Designing a minibinder against the ribonuclease VapC

A tryptophan, set in a loop beside helices rich in leucine, is the most distinctive residue of this site on the bacterial ribonuclease VapC. Its indole ring offers both a broad nonpolar face and a hydrogen-bond donor. Every structure and effect described here is computed rather than measured.

The target sequence: MNRYVLDTSAVLALLNNEPGTEQVLEILDAATQGLASVHIPFMTLMELEYILLRRSSPAKTDQILSLVQAWPVIIEHSTEEWSHTAAKIKASTPLSVADAWICSLAQLLDAELVHKDPEYDAVSNLKSLQLPYKIR

The starting binder: QEDLADILKKLMRREIRLQIKLIRFIVNHDDDDDDDDDDDDDDEDADEEEYERLVEEIQEAEEALKFLRAMIQ

Predicted structure:
């Protein structure tokens, strides 16, 4: 069974119909069929919420978050093991604290991290599915 | 012959697509400074009908899923 971790950019690609949206939808379809498990780190939900609050009302933000959480996904909350793994990654990489948590979850689950951020290339032994990246 | 598990999976995929359609609808029609400041009532009525239709379809899908999950237990 394939395991995936979605970071915030992967979720937003789906919600905004950005390049990569079809790959994320296929991953969710695989989860509905029992062929994959899809994991969303708790900090991904917080990041999604603040991004939505900047452009929408709190009521509509809550509605969108409720819809996302109804997907066939597992919301991952912190554990002691996850915290220790994230700390080791943060100590040895230039990643932000949030990115260290996210990529350490993918390592612990032996999951593919779905993202748009090339900074994860600094992490060894990370399975990565990089979605199309915006060019500046 | 379709069994209940296959029907459940099809409804789950349909619900996800309905949810995404509703989210994209909300995102595209919830700007403070969008073109709706010049307010054309016909377009606003059609948008509200589409929003309510999507909400109803999602509610119907959720009810059907709840029923099917109970039958499979």
């Amino acid at each position: 069974m394939n395991r995936y971790v979605l970071d915030t950019s992967a979720v937003l690609a789906l919600l905004n119909n950005e390049p990569g949206t079809e790959q994320v939808l296929e991953i969710l379809d695989a989860a509905t069929q029992g062929l994959a498990s899809v994991h969303i780190p708790f900090m991904t939900l917080m990041e999604l919420e603040y991004i939505l609050l900047r452009r929408s009302s709190p009521a509509k933000t809550d509605q969108i978050l409720s819809l996302v959480q109804a997907w066939p996904v597992i919301i991952e909350h912190s554990t002691e093991e996850w915290s220790h793994t994230a700390a080791k990654i943060k100590a040895s990489t230039p990643l932000s604290v949030a990115d260290a948590w996210i990529c350490s979850l993918a390592q612990l689950l032996d999951a593919e991290l779905v993202h748009k951020d090339p900074e994860y290339d600094a992490v060894s032994n990370l399975k990565s599915l990089q979605l199309p990246y915006k060019i500046r | 012959q379709e069994d209940l598990a296959d029907i459940l999976k099809k409804l789950m995929r349909r619900e996800i697509r309905l949810q995404i359609k509703l989210i994209r609808f909300i995102v595209n029609h919830d700007d403070d400074d969008d073109d709706d400041d010049d307010d054309d009532d016909d377009d606003e009525d059609a948008d509200e009908e589409e929003y309510e239709r999507l909400v109803e379809e999602i509610q119907e899908a959720e009810e059907a899923l709840k029923f099917l999950r109970a039958m499979i237990q």

The 73-residue binder has two helices joined by an acidic loop, and the first helix lies along the target. Each round modifies the incumbent, the best design so far, and is judged against it. Substitutions always refer to the binder.

Round 1 makes Q19→A in the first helix, and the variant is predicted to be a far worse binder than the incumbent. Glutamine packs against target L67 and hydrogen-bonds to target W71, the loop tryptophan. Alanine still reaches L67, but its methyl group cannot form that bond, which likely explains much of the loss.

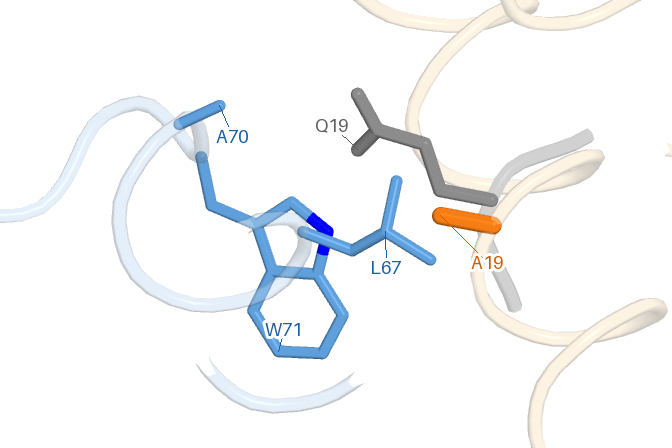
Q19→A beside target L67, A70 and W71, with the old side chain in gray, the new one in orange and target residues in blue. These views use one predicted model apiece and draw its polar contacts as dashes; the text counts only contacts that most of the models share.

Round 2 combines M12→Q, I23→R and R24→K in the first helix, and the modelled grip is far looser. In the incumbent, M12 rests on target T32, I23 sits among target L15, I64 and L67, and R24 hydrogen-bonds to target T21 and the backbone of target L14. The variant has no reliable placement. A charge in the nonpolar pocket at 23 is a plausible culprit, though no substitution is tested alone.

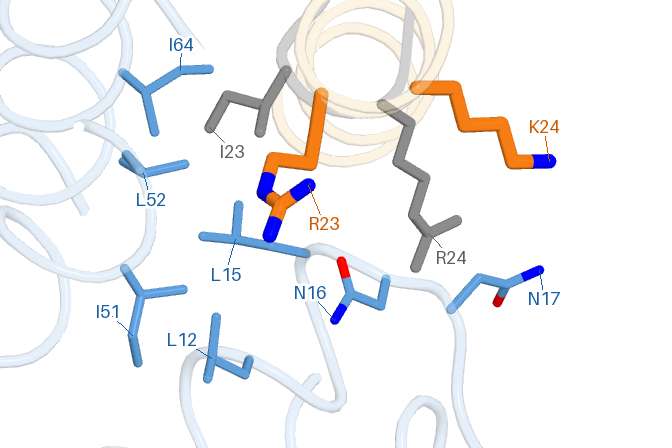
I23→R and R24→K near target L15, N16, N17 and I64.

Round 3 brings Q19→E and I26→T in the first helix and Y51→F in the second, and predicted affinity falls steeply. Again the binder's position is uncertain. Glutamate puts a charge near target W71, threonine offers less nonpolar surface than the isoleucine lying against target K60, Q63 and I64, and phenylalanine lacks the hydroxyl that bonds to target Q63. Any of these could contribute.

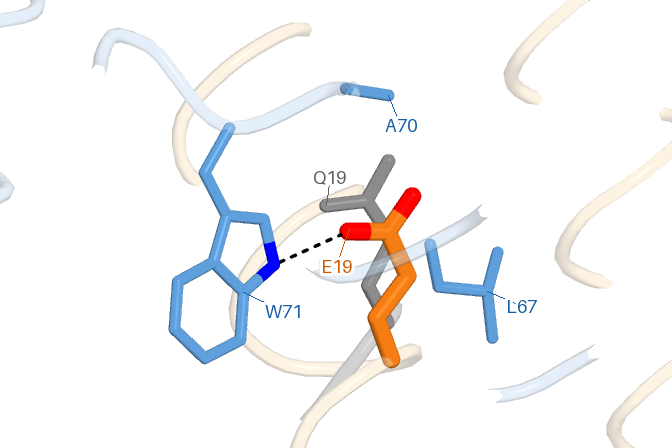
Q19→E beside target L67, A70 and W71.

Round 4 makes R13→V and I20→V in the first helix, which per the model greatly impairs recognition. V13 keeps arginine's contact with target D29 and adds target T32, while V20 still touches target L14. The contacts do not explain the drop, although lost charge near an aspartate and reduced nonpolar bulk are both candidates.

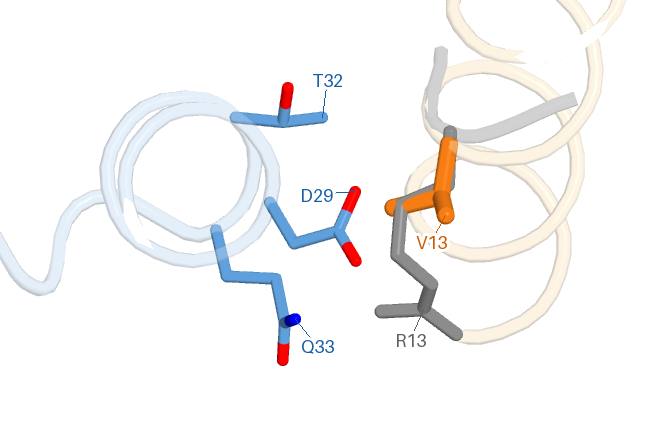
R13→V with target D29, T32 and Q33.

Round 5 tries R17→N in the first helix, which sharply weakens computed affinity. Arginine lays its long stem on target L25 and forms a salt bridge with target D29. Short, neutral asparagine only grazes L25 and loses the bridge, suggesting that this position needs both reach and positive charge.

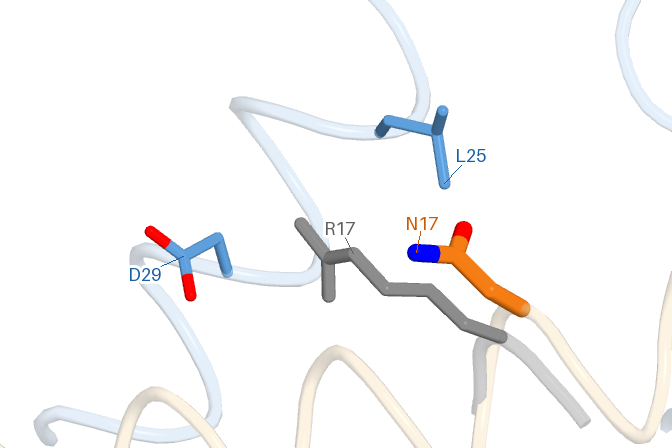
R17→N with target L25 and D29.

Round 6 pairs Q19→F with I26→D, and binding is expected to deteriorate severely. No trustworthy arrangement of the complex emerges. Phenylalanine cannot reproduce the hydrogen bond to target W71, and aspartate brings a charge toward nonpolar target I64, so either may be responsible.

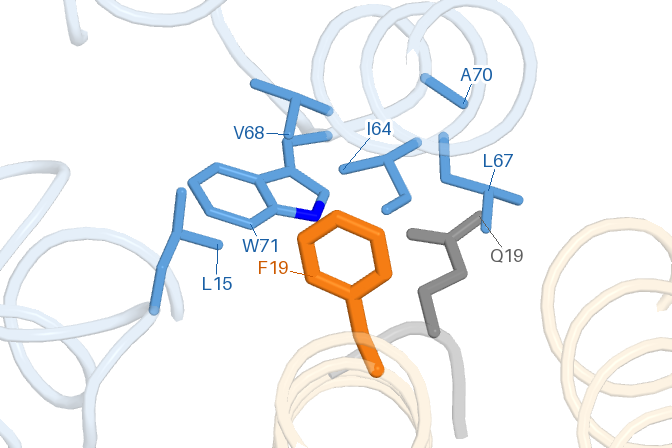
Q19→F among target L67, V68, A70 and W71.

Round 7 makes K9→H in the first helix and L65→I in the second, giving a better predicted binder. Histidine lies against target Q33, as lysine does, and position 65 has no consistent target contact in either form. The contacts leave the gain unexplained, and both substitutions pass into the new incumbent.

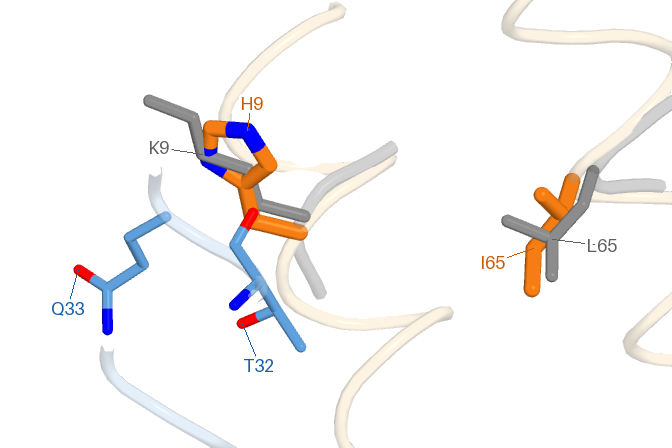
The K9→H and L65→I variant, with target T32 and Q33.

Round 8 tests V27→L at the end of the first helix, and the modelled grip tightens. Valine only brushes target N16, R55 and I64, whereas leucine packs against target L15 and I64. Its extra reach probably fills a nonpolar hollow that valine leaves open. Nearby, binder D31 replaces D30 against target K60. L27 is carried forward.

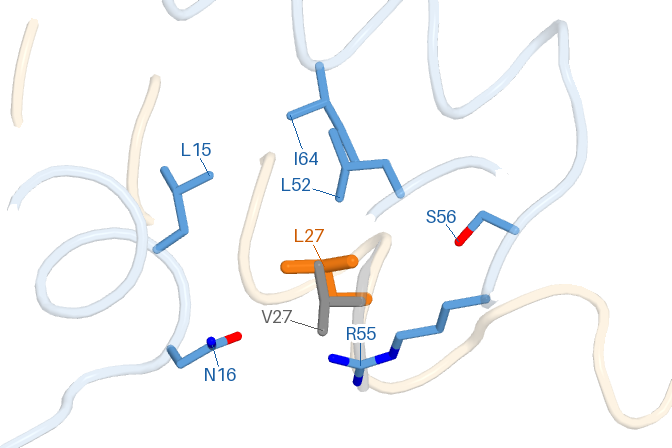
V27→L among target L15, L52, R55 and I64.

Round 9 makes H29→I and D30→A in the loop, and predicted affinity hardly moves. Position 29 trades a backbone hydrogen bond with target K60 for packing on target N16. Position 30, previously in only glancing contact, gains a backbone bond to target N17, while binder D31 leaves K60. These exchanges seem to balance, and the incumbent stays.

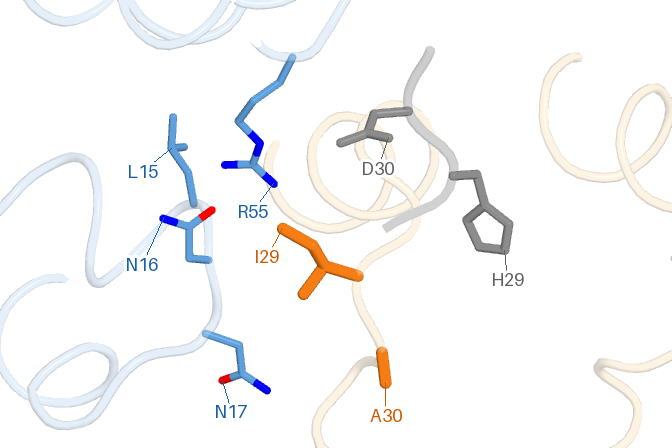
H29→I and D30→A near target N16, N17 and R55, with the old binder laid onto the new pose.

Round 10 tries M12→I, which per the model leaves recognition essentially intact. Both side chains rest on target T32, so either nonpolar shape appears to serve, despite some shifts in contacts elsewhere. The incumbent keeps methionine.

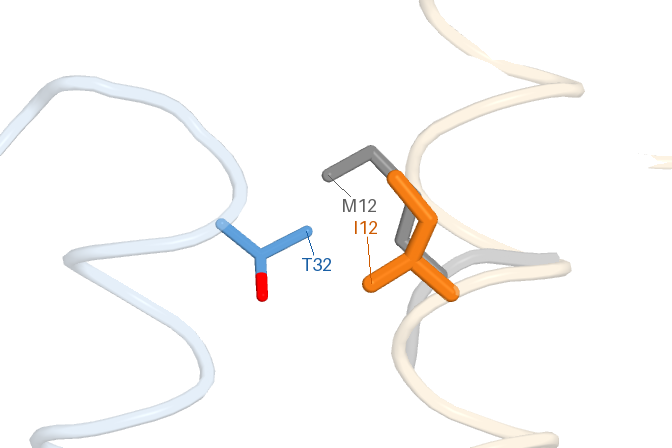
M12→I against target T32.

Round 11 combines E15→F and R17→H in the first helix with D33→E in the loop, weakening computed affinity. Positions 15 and 33 have no lasting hold on the target before or after. H17 still packs on target L25, but meets target D29 with a hydrogen bond instead of a salt bridge. Histidine is mostly uncharged, making it the likeliest cause, in line with round 5.

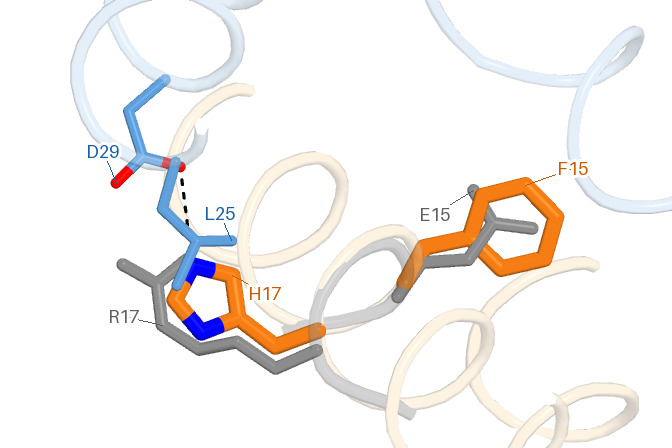
R17→H and E15→F, with target L25 and D29.

Round 12 makes H9→L and I23→W, and binding is expected to deteriorate greatly. Position 9 shifts from target Q33 to target D29. The new tryptophan keeps target L15 and I64, loses L67, reaches target L12, L48, I51 and L52, and hydrogen-bonds to target N16. Meanwhile, binder I16, R17 and R24 lose their contacts with target L28, L25 and T21, respectively. The bulky ring may be levering the helix out of place, a reminder that more contacts need not mean a better fit.

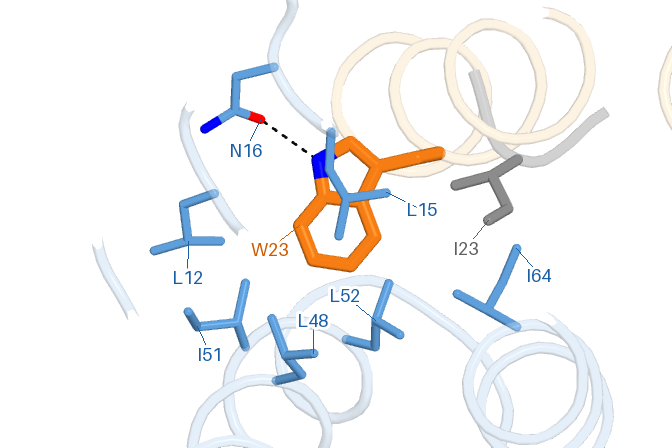
I23→W among target L12, L15, N16, L48, I51, L52 and I64.

Round 13 pairs I26→L with D31→A in the loop, yielding a binder predicted to be about as good as the incumbent. Leucine preserves the packing on target K60, Q63 and I64. Alanine gives up hydrogen bonds to target S57 and a salt bridge with target K60, so these loop interactions appear to matter little. Neither substitution is kept.

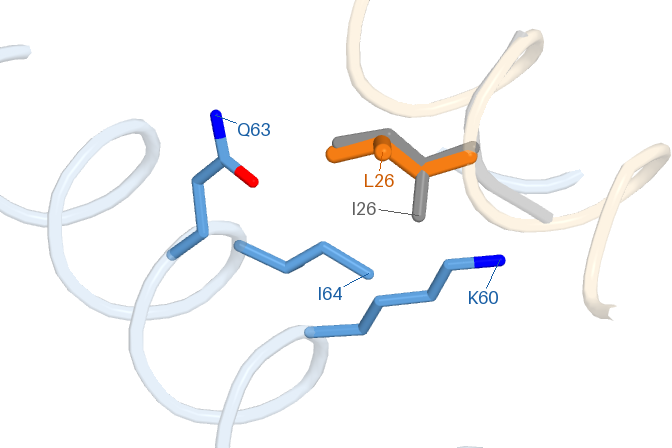
I26→L against target K60, Q63 and I64.

Round 14 makes R17→Q, I20→L and L27→V, and the modelled grip is far looser. Q17 loses hold of target L25 and D29, and V27 only skims target I64. L20 extends its contacts from target L14 to L15, L25 and W71. Rounds 5 and 8 suggest that the changes at 17 and 27 are costly, leaving the effect of L20 unresolved.

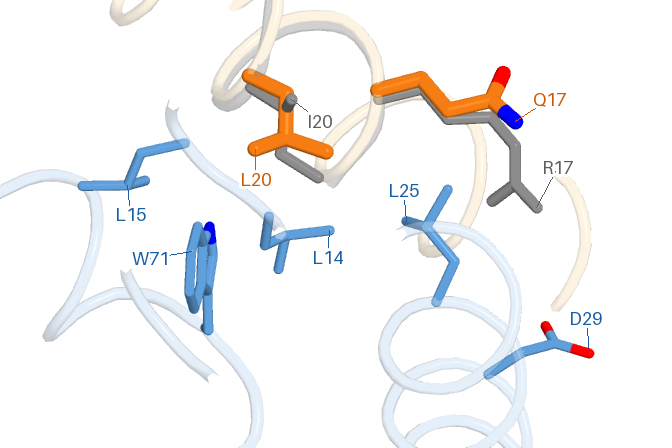
I20→L and R17→Q with target L14, L15, L25, D29 and W71.

Round 15 combines E15→F, Q19→S and H29→I, and predicted affinity rises. Where glutamate makes no stable contact, F15 packs on target L67, A70 and W71. S19 keeps the L67 contact and the hydrogen bond to W71, and also packs against that ring. I29 again exchanges target K60 for N16. Since F15 finds no such seat alongside Q19 in round 11, the smaller serine may make room for it while preserving the bond that alanine cannot form. No single substitution can be credited, and all three enter the incumbent.

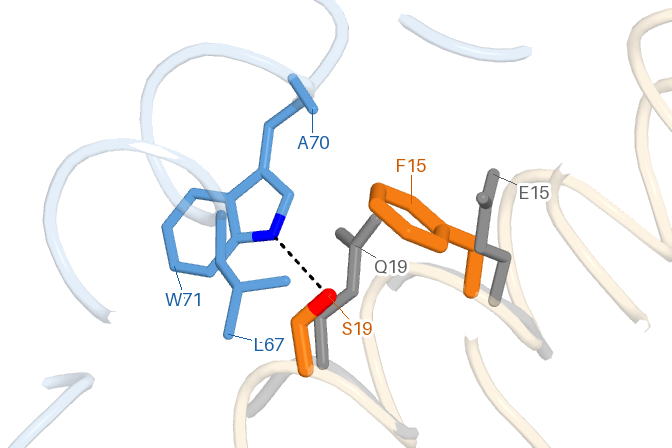
Q19→S and E15→F beside target L67, A70 and W71.

Round 16 makes I16→L in the first helix and K66→A in the second, which per the model leaves recognition about the same. Position 16 keeps target L28 and W71 and swaps target P72 for L25, apparently an even trade of nonpolar packing. Position 66 has no regular target contact either way. The incumbent stands.

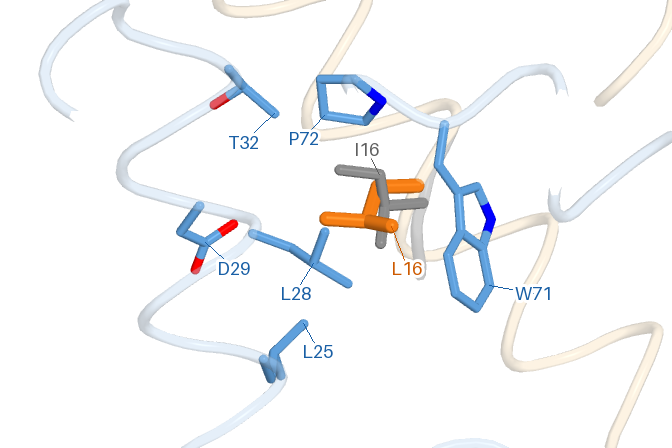
I16→L among target L25, L28, W71 and P72.

The best design overall comes from round 15 and carries K9→H, E15→F, Q19→S, V27→L, H29→I and L65→I. Its interface is confidently modelled, and it is predicted to bind far better than the starting design.

Its sequence: QEDLADILHKLMRRFIRLSIKLIRFILNIDDDDDDDDDDDDDDEDADEEEYERLVEEIQEAEEAIKFLRAMIQ

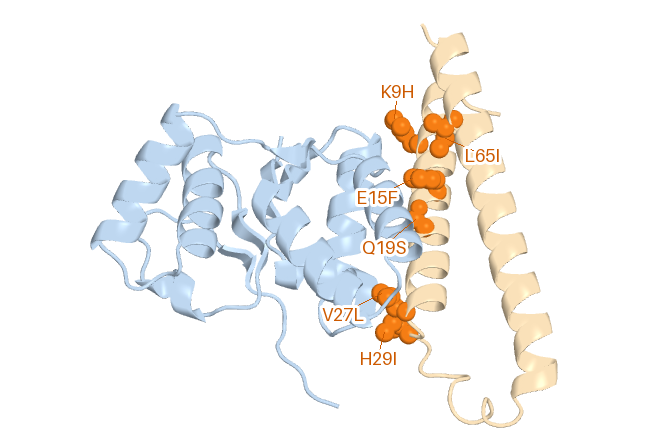
The whole final complex, with the target in pale blue, the binder in pale orange and side chains that differ from the start as orange spheres.

The predictions favor a helix that lays medium-sized nonpolar side chains along this target: binder I16 against target L28, W71 and P72, I20 against target L14 and W71, I23 against target L15, I64 and L67, and I26 and L27 against target I64. Leucine appears acceptable at 16 and 26, and outperforms valine at 27. Position 12 takes methionine or isoleucine.

They also favor polar anchors around that stripe. Binder position 19 does best with a neutral hydrogen-bond partner for target W71, and the best design pairs serine there with phenylalanine at 15. Position 17 calls for arginine, spanning target L25 to reach D29. The best design also retains R24 and Y51, hydrogen-bonded to target T21 and Q63 respectively, though neither is tested alone.

The clearest things to avoid are alanine at 19 and a short, neutral residue at 17. Evidence from combined substitutions also argues against charge or great bulk at 23, polar residues at 26, and shrinking 13 and 20 together. The start of the binder's loop appears comparatively forgiving.